Biochemist: The target is an acyl dehydratase from Paenochrobactrum, with this sequence: MSIIDDMLNKEVILGSFTFTQENIIEFARQFDPQYFHVDPDAAKDSLFGNLCASGWHSASVWMKLNIKSLEREVGEMLAKGETPPVFGPSPGFTNLVWTRPVFAGDTLTYTRTVTSVRALESKPGWSMITMLCTARDEKNEEILRFENAAMIKLP

The starting minibinder is: GRIRFTLKVRLEPLPGGTEEDLKELQRRAKAGRLAAEAHQDYLNEMIEDDDLTVEEAKKILSSGIEAYFNSLRQYAATLNYNLDFELEVVDAN

Predicted structure:
């Protein structure tokens, strides 16, 4: 009840990440090796006009920062003698949008906002949560948006 | 309640499209379809367990398939192929 009230509709800033030519290429070579993500010279002739990050790279950074943020929150709760929530599996995401390319030099700031919590009748103590997930550039323009769902066991 | 998707994928060459690149695009399209089938099975298990509604599952499955195939369409264009797909997700009672 109160833990749900503390989570629901509260935007959490997860952190920031700077995309560099080097980290853009490193990710893309492994996970999305389209030429405009791996070859700076060839990318100049692309529809994007320059080397840009894979959309999957920018989305993956959200998860990296979210996990780091949760680890800090769990650590703070344990230090207070509180029982932290346990995260379970995710059914997936919805409404994924990339609104602009991300280029070398861009820094994005990531957020999550829990937008709904639903108790699971067949699994006592477990709930399904939905989160609005965003990344914004230095002008506070939204670059990435999706809704993610996950099961969570609340203390 | 259960859900089922149908997916039709079409690859059309543009000038410069090679046979080797076609084979790669076909491999990726097949991988996407197999992943969608596994996701469908997983979501149906969650529906059976009352963890997820049919409507939520349809939206989630559609979102994953569209994200993959929209990305593949972009990649196909760089290899001189037009990729089109038609997706429908329905209640499979």

Structural biologist: All structures and shifts in binding here are predicted, not measured.

Biochemist: Imagine a mutant that differs only by A to I at binder position 67. How does its affinity compare?

Structural biologist: Predicted affinity is lower. A67, in the second helix, rests against the target's W56 and F93. Isoleucine also reaches L96 and W98, but binder S63 loses touch with F93. The branched side chain may prop the helix away from a surface that alanine already fits.

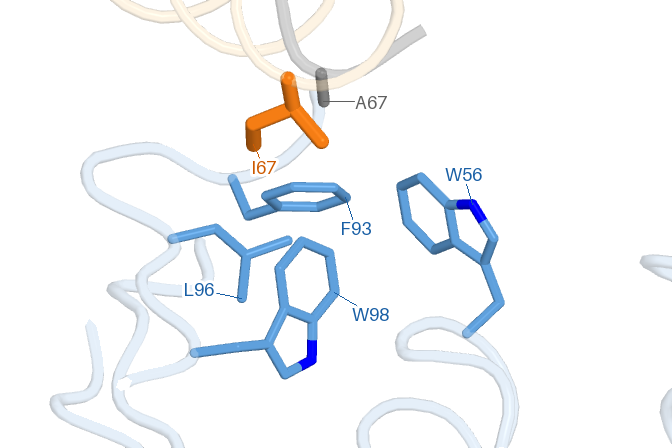
A to I at position 67, with the old side chain gray, the new one orange and target W56, F93, L96 and W98 blue. Only one of the repeated predictions is pictured each time, with dashes for its possible hydrogen bonds; the text goes by what most predictions agree on, which may be fewer bonds.

Biochemist: Is binding diminished by K to Y at position 59?

Structural biologist: Yes, sharply, in the prediction. K59, on the same helix, lies against target T94. With tyrosine, no reliable bound arrangement emerges, so the contacts cannot tell us why.

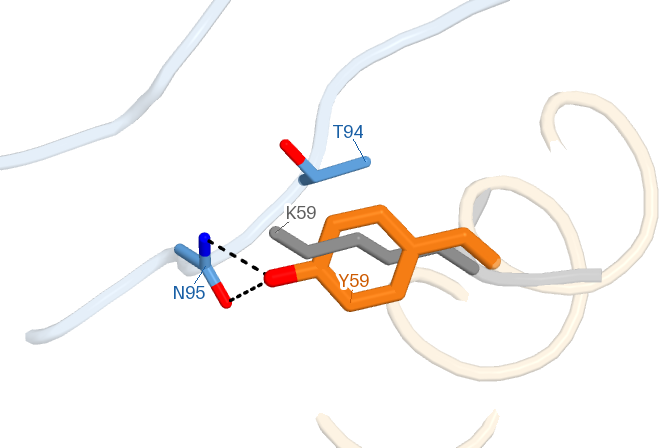
K to Y at position 59, with target T94 and N95.

Biochemist: Would D to Q at position 51 hurt the binder's grip?

Structural biologist: Yes, it is expected to weaken it. From the loop between the helices, D51 forms a salt bridge with target K123, hydrogen-bonds to S122 and leans on L120, while its backbone bonds to R118. Glutamine only touches K123 and M151. Losing that network probably loosens the loop, so we keep the parent.

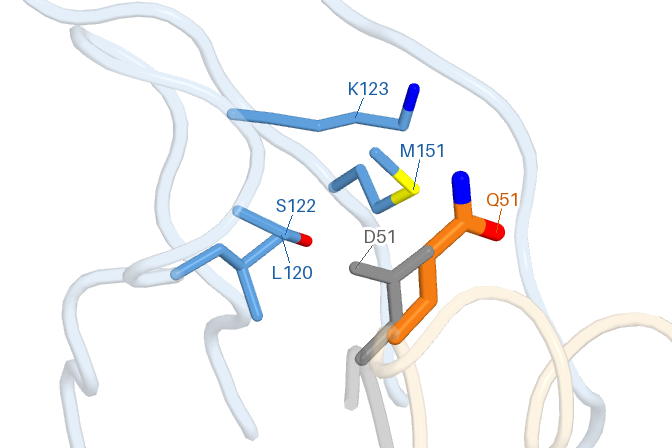
D to Q at position 51, with target L120, S122, K123 and M151.

Biochemist: Tell me what D to N at position 50 does to affinity.

Structural biologist: It leaves predicted affinity about the same. This loop aspartate only grazes target R118 and L120, and asparagine grazes L120. The charge seems to matter little, and D50 stays.

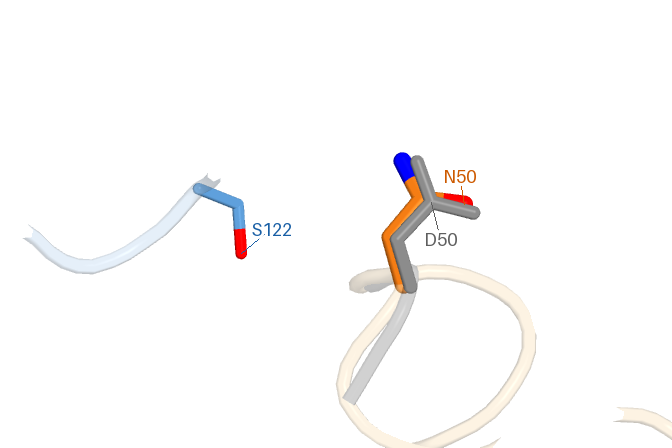
D to N at position 50, with target S122.

Biochemist: Does M to A at position 46 improve or spoil binding?

Structural biologist: It spoils predicted binding badly. M46, in the first helix, covers target P91, as do binder L43, L52 and I60. The mutant has no dependable docked structure, but alanine plausibly leaves a hole in that hydrophobic cluster.

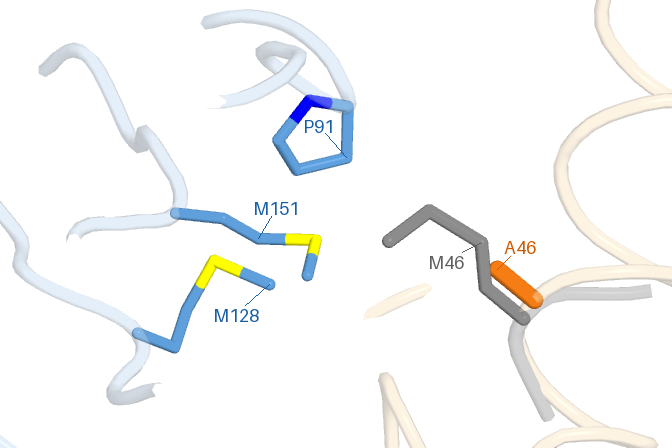
M to A at position 46, with target P91, M128 and M151.

Biochemist: So if I introduce Q to R at position 74, does binding go down?

Structural biologist: No, computed binding holds steady. Q74, late in the second helix, sits against target F36, whereas arginine just brushes Q34. That F36 contact looks dispensable, but with no gain the parent stands.

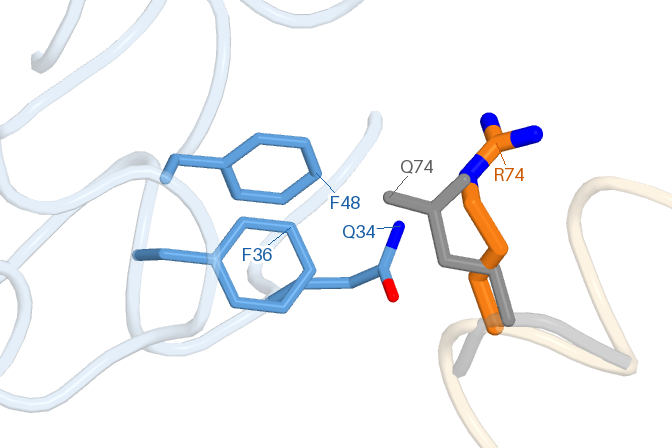
Q to R at position 74, with target Q34, F36 and F48.

Biochemist: Picture the parent with Y to L at position 42. How does that compare?

Structural biologist: Modelled affinity is comparable. Y42, in the first helix, hydrogen-bonds to the backbone of target S90, while leucine makes no lasting contact. The bond apparently adds little, perhaps because water serves as well. Tyrosine stays.

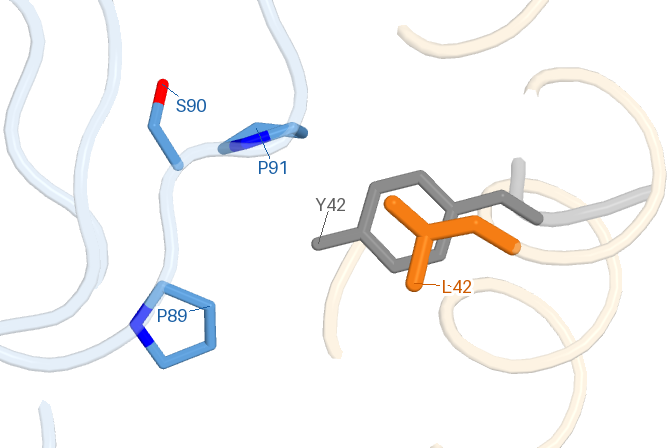
Y to L at position 42, with target P89, S90 and P91.

Biochemist: Is binding diminished in the mutant with I to Y at position 60?

Structural biologist: No, it is predicted to be greatly enhanced. From the second helix, I60 lies over target P91, G92 and T94. Tyrosine keeps these and extends to F93 and A149. Further along, binder S71 settles against target W56, Q74 against Q34 and Y75 against P33, although Y42 loses its bond to S90 and S63 leaves F93. The broad ring probably fills spare room and seats the whole helix better. This mutant becomes the parent.

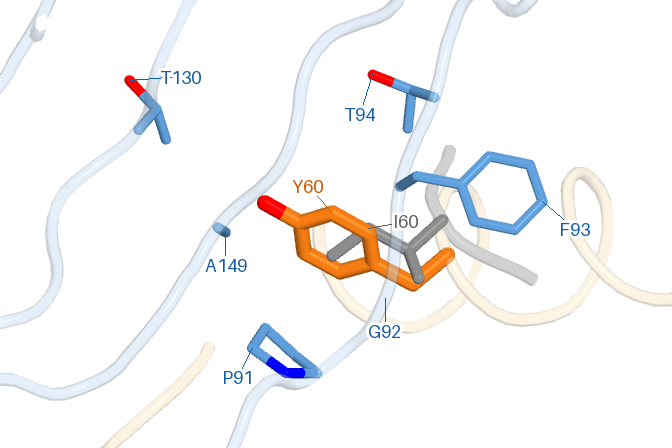
I to Y at position 60, with target P91, G92, F93, T94, T130 and A149.

Biochemist: Would T to V at position 78 hurt the new parent's grip?

Structural biologist: Yes, the prediction is far weaker binding. Both side chains meet target Y35 and F36 from the end of the second helix, yet with valine, binder Y75 loses its contact with P33 and its backbone hydrogen bond to Q34. The two are similar in shape, so threonine's hydroxyl may help position this end of the helix.

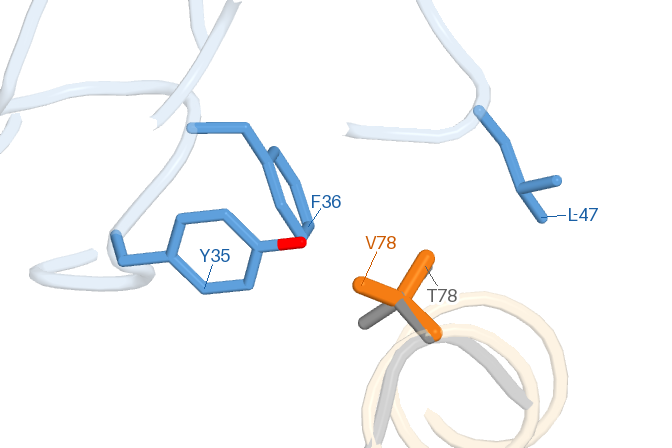
T to V at position 78, with the old binder laid onto the new pose beside target Y35, F36 and L47.

Biochemist: What does Q to E at position 74 do to affinity?

Structural biologist: It leaves it essentially unchanged in the model. In this parent Q74 rests on target Q34, which glutamate only skims. Either charge is tolerated here, suggesting a peripheral position. We keep glutamine.

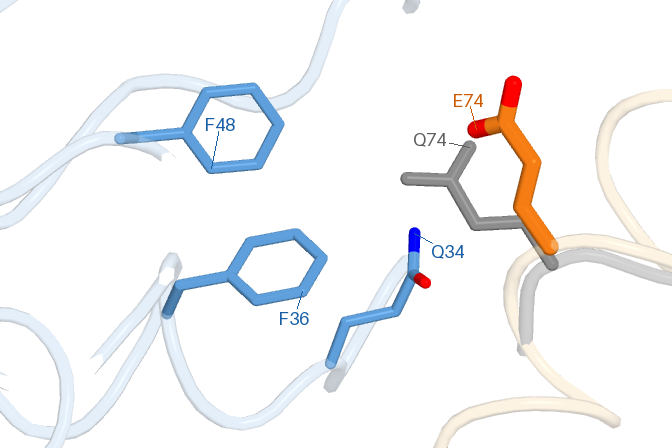
Q to E at position 74, with target Q34, F36 and F48.

Biochemist: Does L to F at position 43 tend to help or harm?

Structural biologist: It harms predicted binding severely. L43 presses on target P91 from the first helix, and phenylalanine yields no trustworthy complex. I suspect the rigid ring is too bulky for this part of the cluster.

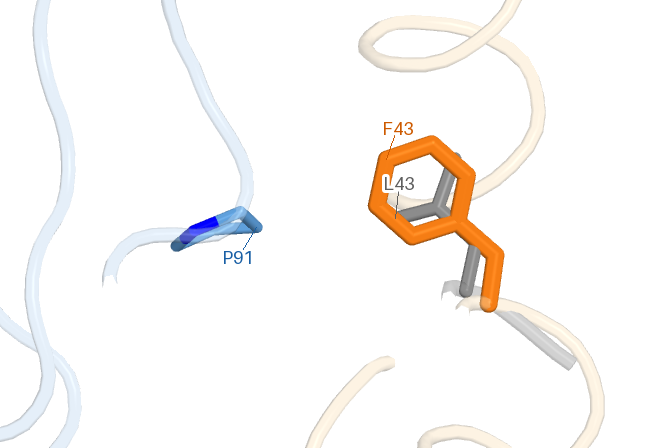
L to F at position 43, with target P91.

Biochemist: If I introduce H to F at position 39, does binding go down?

Structural biologist: Yes, computed binding drops steeply. H39, in the first helix, hydrogen-bonds to the backbone of target P91, and phenylalanine can only lie against that residue. Binder Y42 and S63 gain bonds to the backbone of target S90 and F93, and D49 trades its salt bridge with K123 for a backbone bond. Meanwhile binder Q74 leaves Q34 and Y75 leaves P33. Histidine's bond may set the alignment of the whole interface.

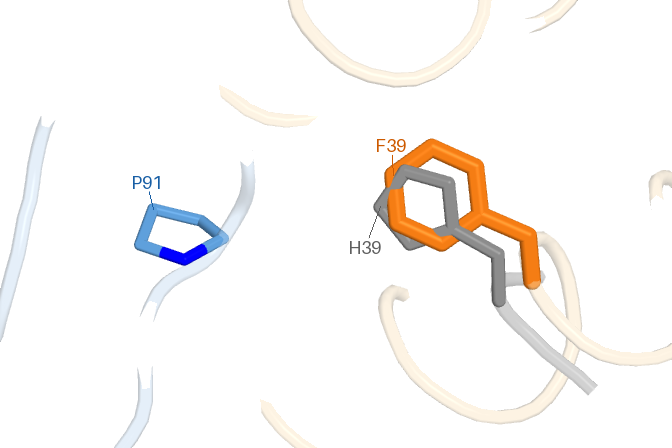
H to F at position 39, with target P91.

Biochemist: Imagine R to I at position 28. Where does affinity land?

Structural biologist: Far below the parent's, by prediction. R28, earlier in the first helix, makes only glancing contact with target F31 and P33. Isoleucine has no persistent contact, and binder S63 gains a bond to the backbone of F93. These small shifts don't explain so large a loss.

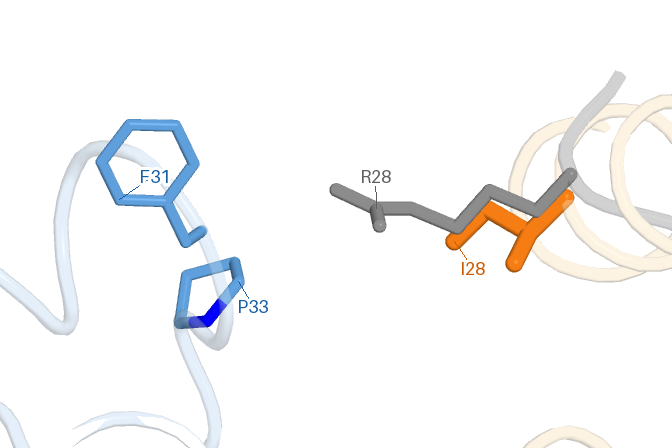
R to I at position 28, with target F31 and P33.

Biochemist: Is binding diminished by Y to M at position 42?

Structural biologist: No, the model has it enhanced. In this parent Y42 lies against target P89, whereas methionine turns to P91. Binder M46 moves from target M151 to P89, and L52 gains M128. Flexible methionine may join the cluster around P91 in a way that branched leucine, on the earlier parent, does not. This mutant is now the parent.

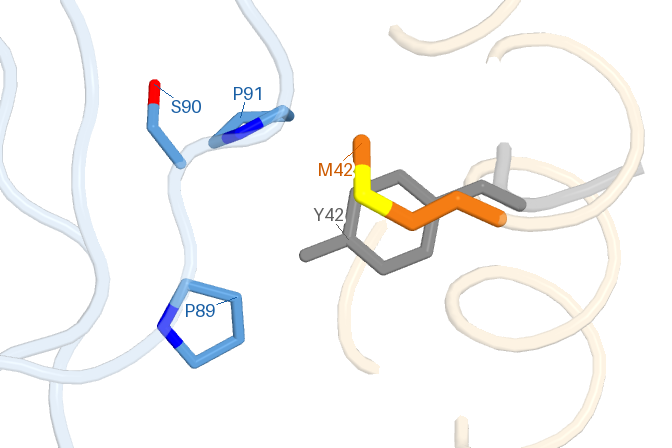
Y to M at position 42, with target P89, S90 and P91.

Biochemist: Would D to I at position 51 hurt the grip?

Structural biologist: No, it is expected to hold. Isoleucine gives up the salt bridge to target K123 but keeps the backbone bond to R118 and the packing against L120, K123 and M151. Binder D49 gains packing on K123, while L52 loses M128. Glutamine, on the earlier parent, loses both R118 and L120, so those contacts may matter more than charge. D51 stays.

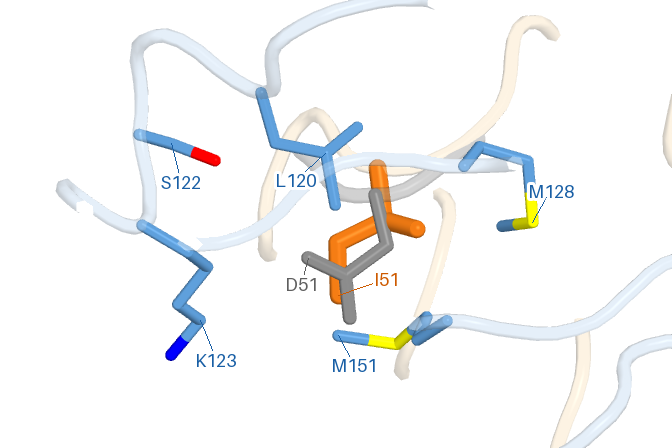
D to I at position 51, with target L120, S122, K123, M128 and M151.

Biochemist: Tell me what S to G at position 71 does to affinity.

Structural biologist: It lowers predicted affinity. S71, in the second helix, both touches target W56 and hydrogen-bonds to it. Glycine does neither and may also make the helix floppier, so serine stays.

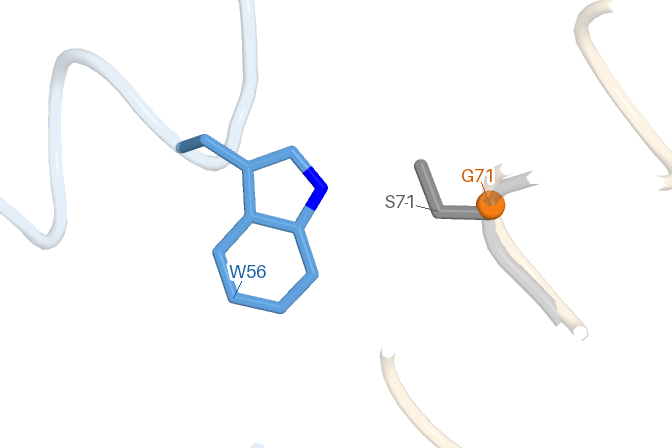
S to G at position 71, with target W56.

Biochemist: Which design comes out best overall?

Structural biologist: The one with I to Y at position 60 and Y to M at position 42. Its interface is confidently modelled, and its predicted binding is far better than at the start: GRIRFTLKVRLEPLPGGTEEDLKELQRRAKAGRLAAEAHQDMLNEMIEDDDLTVEEAKKYLSSGIEAYFNSLRQYAATLNYNLDFELEVVDAN

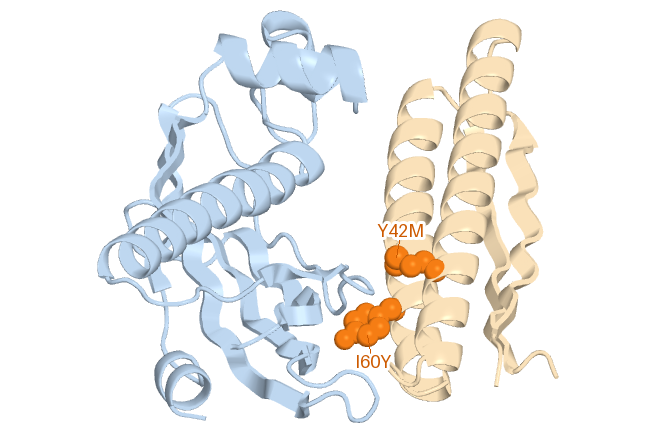
The whole final complex, with the target pale blue, the binder pale orange and the side chains that differ from the start as orange spheres.

Biochemist: So what does this target want from a binder?

Structural biologist: The predictions favor a fitted hydrophobic cover over target P91 and its neighbors: methionine at binder positions 42 and 46, leucine at 43 and 52, and tyrosine at 60, with H39 bonding to the target's backbone. They favor small residues facing target W56, alanine at 67 and serine at 71, and Y75 and T78 against the target's stretch from P33 to F36. In the binder's loop, aspartate or isoleucine at 51 preserves contact with target R118 and L120, while binder D49 and E56 pair with target K123 and R118. Positions 50 and 74 tolerate the polar changes tried.

The predictions argue against extra bulk at 43 or 67, trimming 46 or 71, glutamine at 51, and nonpolar look-alikes at 39 or 78. They also favor keeping R28 and K59, although the contacts don't show why.